# Tuning a minibinder against a Janthinobacterium HPt domain

The starting design was a 91-residue minibinder that laid two helices across a mostly helical face of its target, an HPt domain-containing protein from Janthinobacterium.

Target sequence: MTQSYLMIAPPVLLAATGDDRELFCSLSQTFLDTAPALLARLEQAAGAGALTAFVHACHTLRGTTMLLGGHELSALLAELERQARRGEPPGAAPLQQVARLFALTCEEVRLSIANFQDIQ

Starting binder: MSEEEKEFEILKKAVELMIDFFLEDFGFDDELDEYMLEDIKVAAKYLAEFVKKHPKFKEKILDFIEDYLREKGYYNLAKELRKEIEEELKK

This is the structural model for those sequences.
């Protein structure tokens, strides 16, 4: 069985790089370097009831997640963004789910980098 | 068509995809607030990786990014994103 990834779809990012494996790894590392701060912004905005800031954090995190082919996390972020644009604050359970899916996404991104660095 | 032209066409498609992901659902009217400036810095980090990998195309990529956004009517975004990418490249 060859399916290694549940949270990301590496062919999506690889195609976006023009099948450039070195660039794939660089962009994947850029996600790991920038996305934790985006999640922190998202969580702080939610806790403060700052819906405009929450919308922006969701939007940017979603954009980077879609680049990874991260279907489930990006769909949840899109739904929370839509709710916030209507003035509906995120609930605690959806926020916990974002954090869970984010952690799984990061783990799979780290795995994808390791796998692509071994290829000759 | 030459190998160089084929390479640049692939790069343009990748750049378009990244810009479109960041612009989708942005609700953008070309007015840049503090949150958008931070989002532009994130996008610039990704786009700078493309440029670093393809230094012979640096100016062509930067020109294309700016032209693509200007065609969509995002003149302030085009200027600011190019500026932020250039700042990333100095690091």
């Amino acid at each position: 069985m060859t399916q290694s990834y549940l949270m990301i779809a590496p062919p999506v990012l690889l195609a976006a790089t023009g099948d450039d494996r070195e660039l794939f790894c660089s962009l994947s590392q850029t996600f790991l370097d920038t996305a934790p701060a985006l999640l922190a912004r998202l969580e702080q905005a939610a806790g403060a009831g700052a819906l405009t800031a929450f919308v922006h954090a969701c939007h940017t995190l979603r954009g980077t997640t879609m680049l990874l082919g991260g279907h489930e996390l990006s769909a949840l972020l899109a739904e929370l963004e839509r709710q916030a644009r209507r003035g509906e604050p995120p609930g605690a359970a959806p926020l916990q789910q974002v954090a869970r899916l984010f952690a799984l996404t990061c783990e799979e991104v780290r795995l994808s980098i390791a796998n692509f660095q071994d290829i000759q | 068509m030459s190998e160089e032209e084929k390479e640049f066409e692939i790069l343009k498609k990748a750049v378009e995809l990244m810009i479109d992901f960041f612009l989708e659902d942005f609700g953008f009217d070309d007015e840049l607030d503090e949150y958008m400036l931070e989002d532009i810095k994130v996008a610039a980090k990704y786009l700078a990786e493309f440029v670093k990998k393809h230094p012979k195309f640096k100016e062509k990529i930067l020109d294309f990014i700016e032209d693509y956004l200007r065609e969509k009517g995002y003149y302030n975004l085009a200027k600011e994103l190019r500026k932020e990418i250039e700042e990333e490249l100095k690091k």

Binder helix 1 rested against target A16 and the stretch from H59 to L67. Helix 2 ran from target H56, past T34 and L27, to the acidic D20 and E22. All structures and binding outcomes here come from computation rather than experiment.

Each trial edited the binder and was compared with the template, meaning the best design up to that point.

## Along the two binder helices

Trial 1 made E49L in helix 2, where the glutamate lay against target S26 and L27. Predicted affinity fell, and the edit was dropped. Leucine touched the same residues, but helix 1 lost some packing on target A16 and H59. This position may prefer a side chain that can hydrogen-bond.

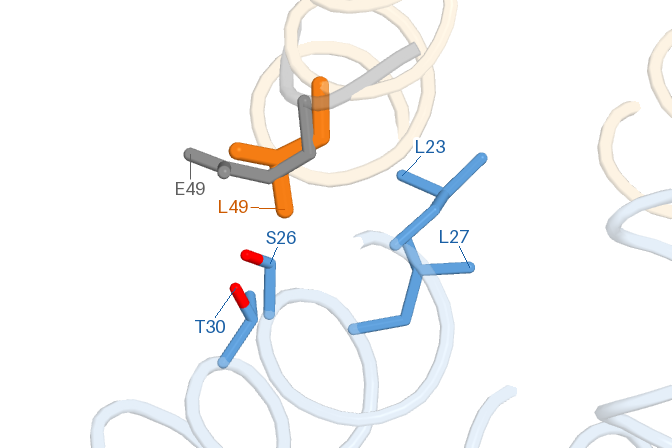
E49L beside target S26 and L27, with the old side chain gray, the new one orange and target residues blue. In every panel, a dashed line is a polar contact in that particular model; some don't hold up in repeat predictions, and the text doesn't count them.

Trial 2, F21H, replaced a helix 1 phenylalanine that rested on target M66 and L67. Predicted affinity increased, making this the template. Histidine stayed against L67 and hydrogen-bonded to the backbone of target G63, while neighboring contacts rearranged. A ring that both packs and satisfies a backbone polar group probably suits this spot.

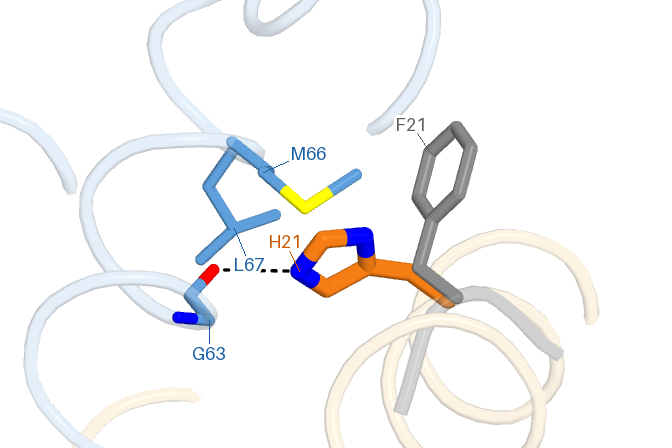
F21H near target G63, M66 and L67, with the old binder laid onto the new pose.

## The rim of the interface

In trial 3, A14E changed a helix 1 alanine next to target T17. Predicted affinity held about level, so alanine stayed. Glutamate also reached target G18, apparently to little benefit.

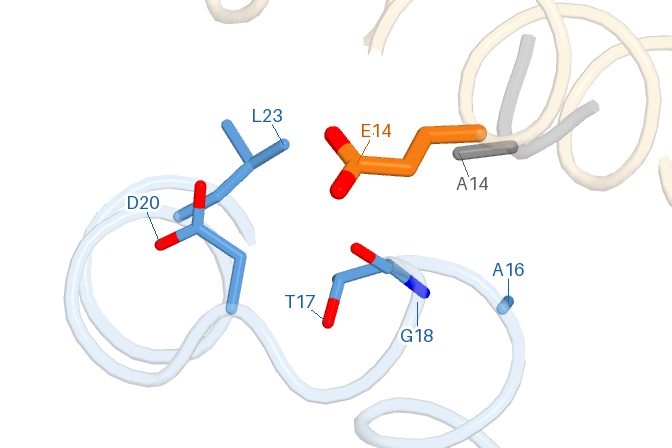
A14E near target A16, T17 and G18.

Trial 4 tried Y35D in helix 2, where tyrosine leaned on target T52 and H56. The prediction hardly moved, and the template stood. Aspartate touched A53 and H56, suggesting that the large ring was dispensable.

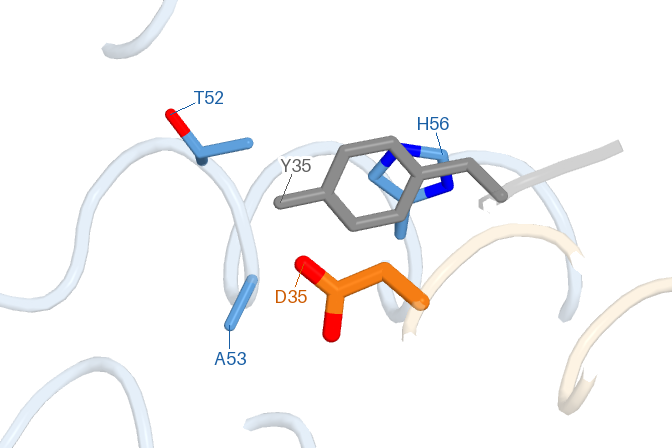
Y35D beside target T52, A53 and H56.

Trial 5, H54S, altered a loop histidine that grazed target D20. Expected affinity was similar, and the edit was left out. Serine made no lasting target contact, so the histidine had probably contributed little.

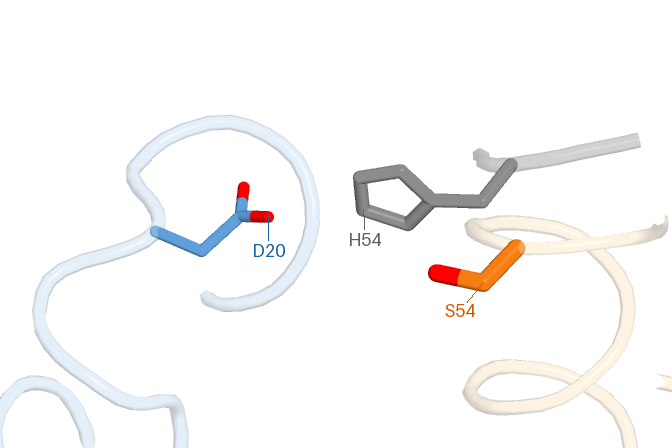
H54S near target D20.

## The hydrophobic center and the acidic patch

Trial 6 combined M18I, Y46F and K53R. M18 in helix 1 touched target L67. In helix 2, Y46 sat among target L27, T30, T64 and L67, while K53 formed a salt bridge with D20 and lay against E22. Predicted affinity was essentially unchanged, and the set was not kept. I18 still met L67, F46 added target F31, and R53 paired with both D20 and E22. A tie like this can conceal opposing effects.

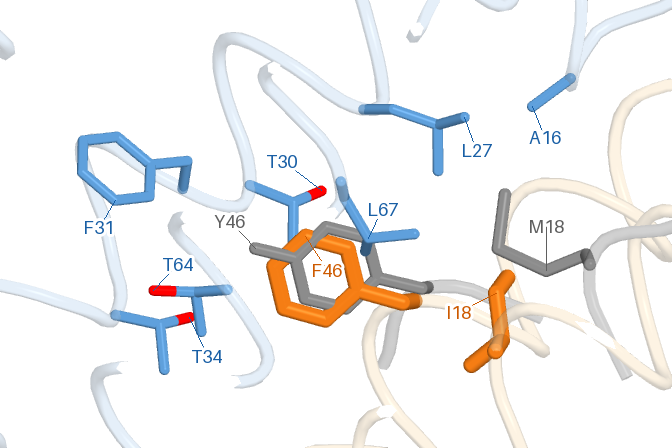
Y46F and M18I among target L27, T30, F31, T64 and L67.

Trial 7 made K53R alone, replacing the lysine at target D20 and E22. It came out ahead in the prediction and became the template. Arginine formed salt bridges with both acids and packed against target L23, probably because its broad guanidinium group can span neighboring carboxylates. By inference, M18I, Y46F or the two together had offset this benefit in trial 6.

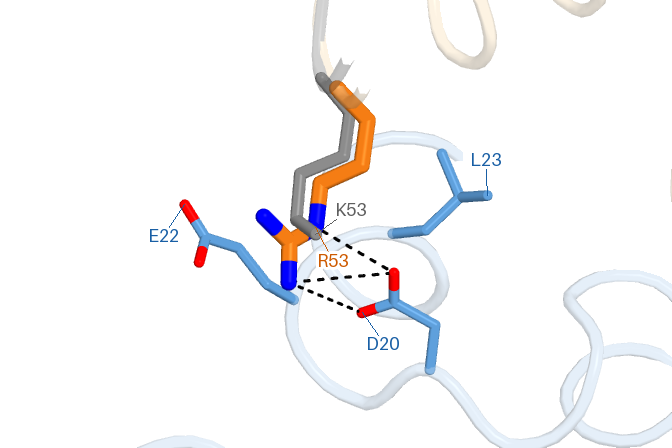
K53R beside target D20, E22 and L23.

Trial 8 introduced Y46T at the tyrosine nestled among target L27, T30, T64 and L67. Predicted affinity fell sharply, and tyrosine was retained. The variant could not be placed reliably on the target, so its contacts are unknown. Threonine is likely too short to fill the space the ring occupied between the target helices.

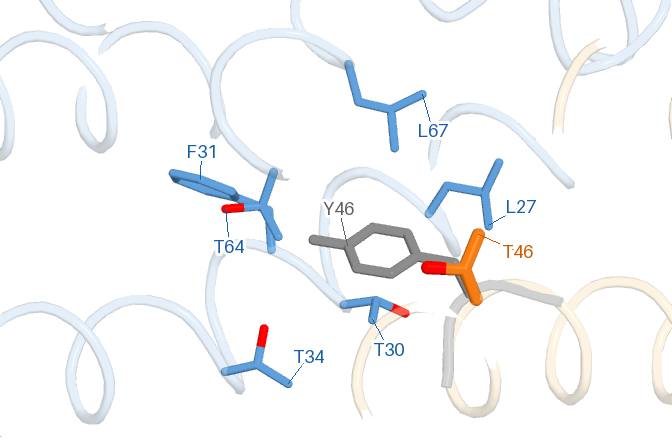
Y46T near target L27, T30, T64 and L67, with the variant laid onto the earlier design's pose.

Trial 9 brought together L17M, F26L and V42A. In helix 1, L17 touched target A16, while F26 lay on T60 and G63 and made a backbone hydrogen bond to H59. V42 in helix 2 brushed target T60 and T64. The combination was expected to reduce affinity greatly and was discarded. M17 kept A16, L26 touched only H59, and A42 just reached T60. Shrinking the side chains at 26 and 42 may have left the center underpacked, though no edit was isolated.

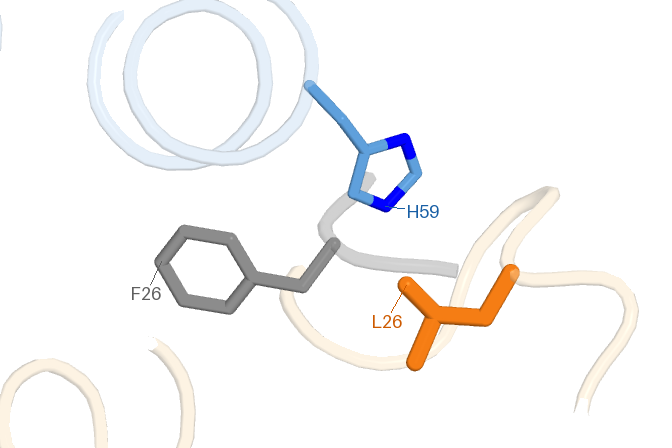
F26L beside target H59, with the old binder laid onto the new pose.

## The length of helix 2

Trial 10 tested E49H, where glutamate now hydrogen-bonded to target S26 and touched L27. Predicted affinity stayed about the same, as did the template. Histidine lay against both and hydrogen-bonded to target T30. Trading one polar partner for another may explain why it was tolerated where leucine was not.

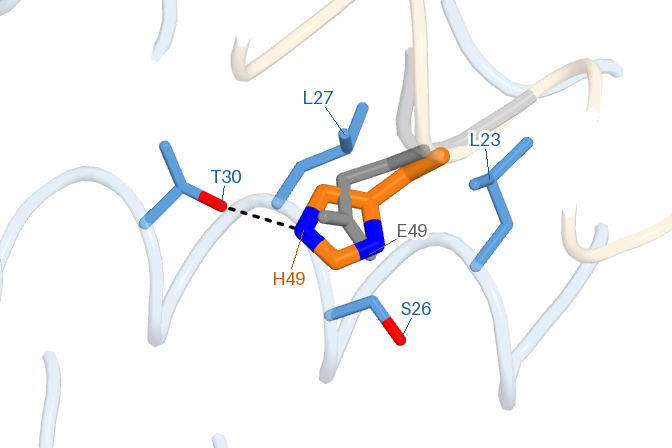
E49H near target S26, L27 and T30.

In trial 11, E38L replaced a glutamate paired with target R41. The prediction was roughly a tie, and glutamate remained. Leucine only skimmed R41, so the salt bridge seems to have been worth little, as is common for ion pairs exposed to water.

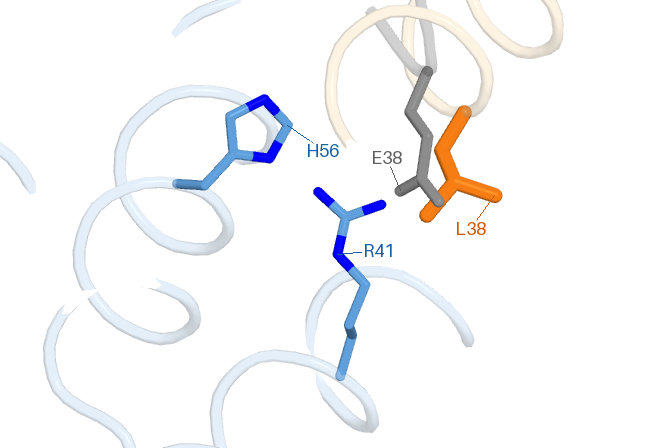
E38L near target R41 and H56.

Trial 12, Y35H, returned to the tyrosine on target T52 and H56. Expected affinity changed little, and the edit was set aside. Histidine met A53 and H56, as aspartate had, again suggesting a permissive position.

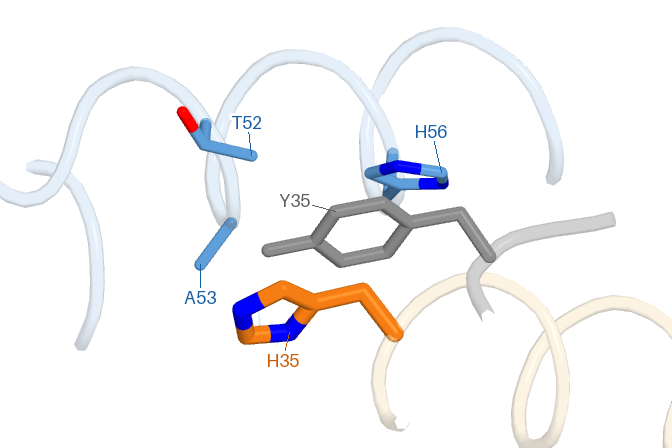
Y35H beside target T52, A53 and H56.

Trial 13 joined Y35D, V42L and H54Y. Y35 rested on target T52 and H56, V42 lightly touched T60 and T64, and the loop residue H54 grazed D20. Predicted affinity rose, and all three edits entered the template. D35 packed against target H56 and made a backbone hydrogen bond to it, L42 settled against T34 and T64, and Y54 hydrogen-bonded to D20. Since Y35D alone had been neutral on an earlier template, fuller packing at 42 or the bond from 54 may have helped, but the credit cannot be assigned.

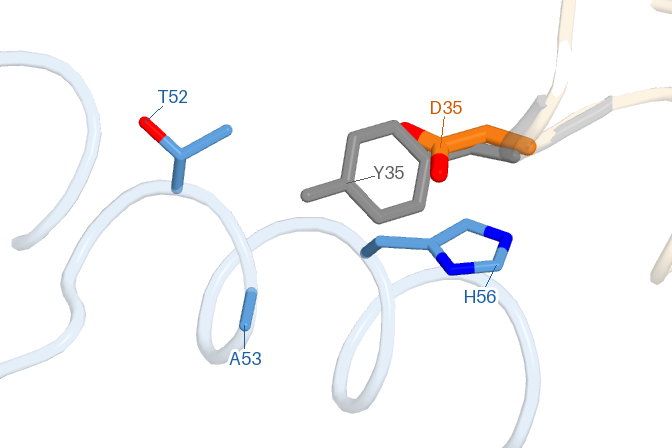
Y35D with target T52, A53 and H56.

## Packing across both helices

Trial 14 made A14F at the alanine beside target T17. Predicted affinity decreased, so the template was kept. Phenylalanine made only glancing contact with target A16, while binder H21 lost its bond to G63 and binder F26 left T60. The bulky ring may have nudged helix 1 out of place.

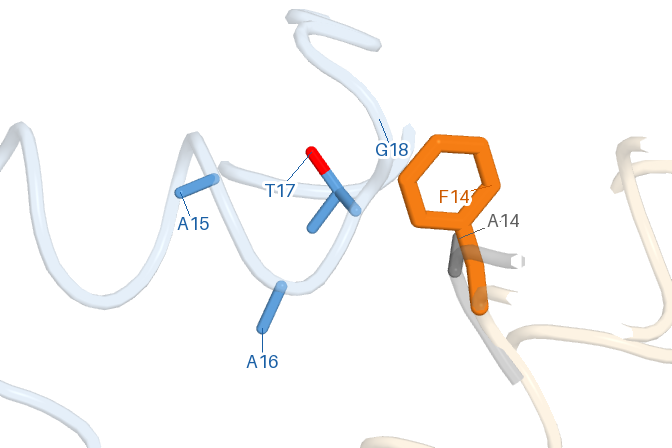
A14F near target A15, A16, T17 and G18.

Trial 15, L42F, enlarged the leucine lying against target T34 and T64. It came out behind in the prediction and was dropped. Phenylalanine additionally reached target L38 and T60, but binder F26 lost its packing on T60 and T64. The ring probably gained its contacts at that neighbor's expense.

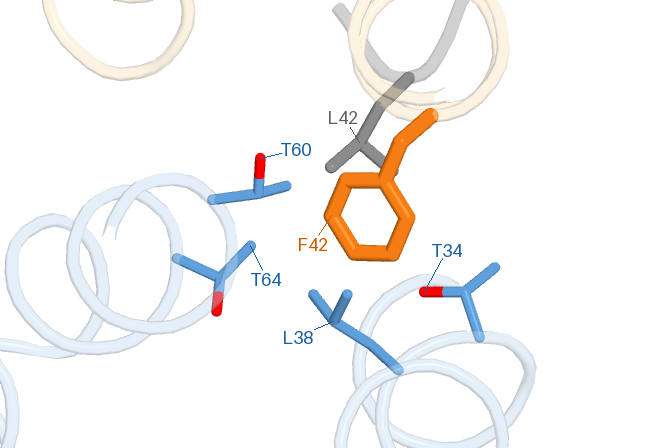
L42F among target T34, L38, T60 and T64.

Trial 16 combined A14L, F26V and E49I. A14 touched target T17; F26 covered T60, G63 and T64 with a backbone bond to H59; and E49 bonded to S26 and touched L27. Predicted affinity fell, and none of the edits was kept. L14 added target A16, and I49 added T30 but made no hydrogen bond. V26 had no persistent target contact, and binder H21 lost its bond to G63. These losses plausibly outweighed the new packing, though each edit's share is unknown.

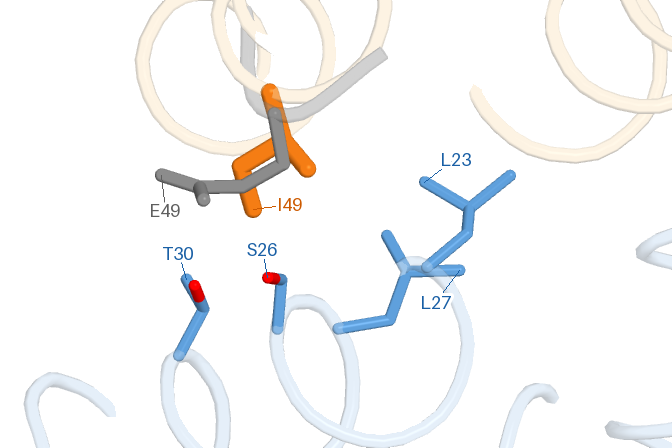
E49I near target S26, L27 and T30.

Trial 17 applied D35G, E49W and Y54I to residues that hydrogen-bonded to target H56, S26 and D20, respectively. Predicted affinity was about even, leaving the template in place. G35 preserved the backbone bond, W49 lay on target S26 and L27 and bonded to T30, and I54 lost touch with the target. Either the Y54 bond mattered little or another change compensated.

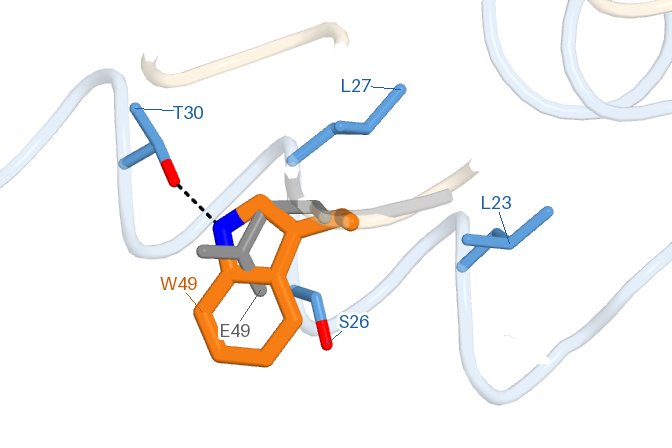
E49W near target S26, L27 and T30.

## The whole interface

The best design overall came from trial 13 and carried F21H, Y35D, V42L, K53R and H54Y. It came out far ahead of the start in the prediction, with a confidently modelled interface.

Final binder: MSEEEKEFEILKKAVELMIDHFLEDFGFDDELDEDMLEDIKLAAKYLAEFVKRYPKFKEKILDFIEDYLREKGYYNLAKELRKEIEEELKK

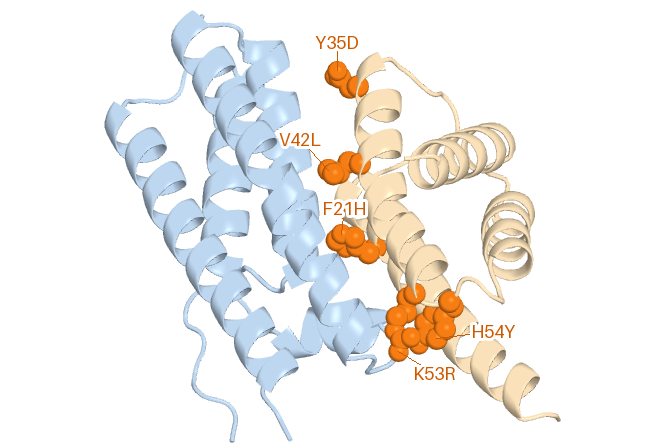
The final complex, with the target pale blue, the binder pale orange and side chains that differ from the start as orange spheres.

The predictions favor a well-filled center, with an aromatic ring at binder position 46 between target L27 and L67. They also lean toward phenylalanine at 26 and leucine at 42 around target T64, although that evidence comes largely from combined edits. Around this center, they favor histidine at 21 for the target G63 backbone, arginine at 53 for target D20 and E22, and a side chain at 49 that can hydrogen-bond to target S26 or T30. Binder positions 35, 38 and 54 appear more forgiving.

They argue against a small residue at 46, phenylalanine at 14 or 42, a purely aliphatic side chain at 49, and probably any shortening of F26. Extra hydrophobic contact was not expected to enhance affinity where it cost binder H21 or F26 its hold on the target.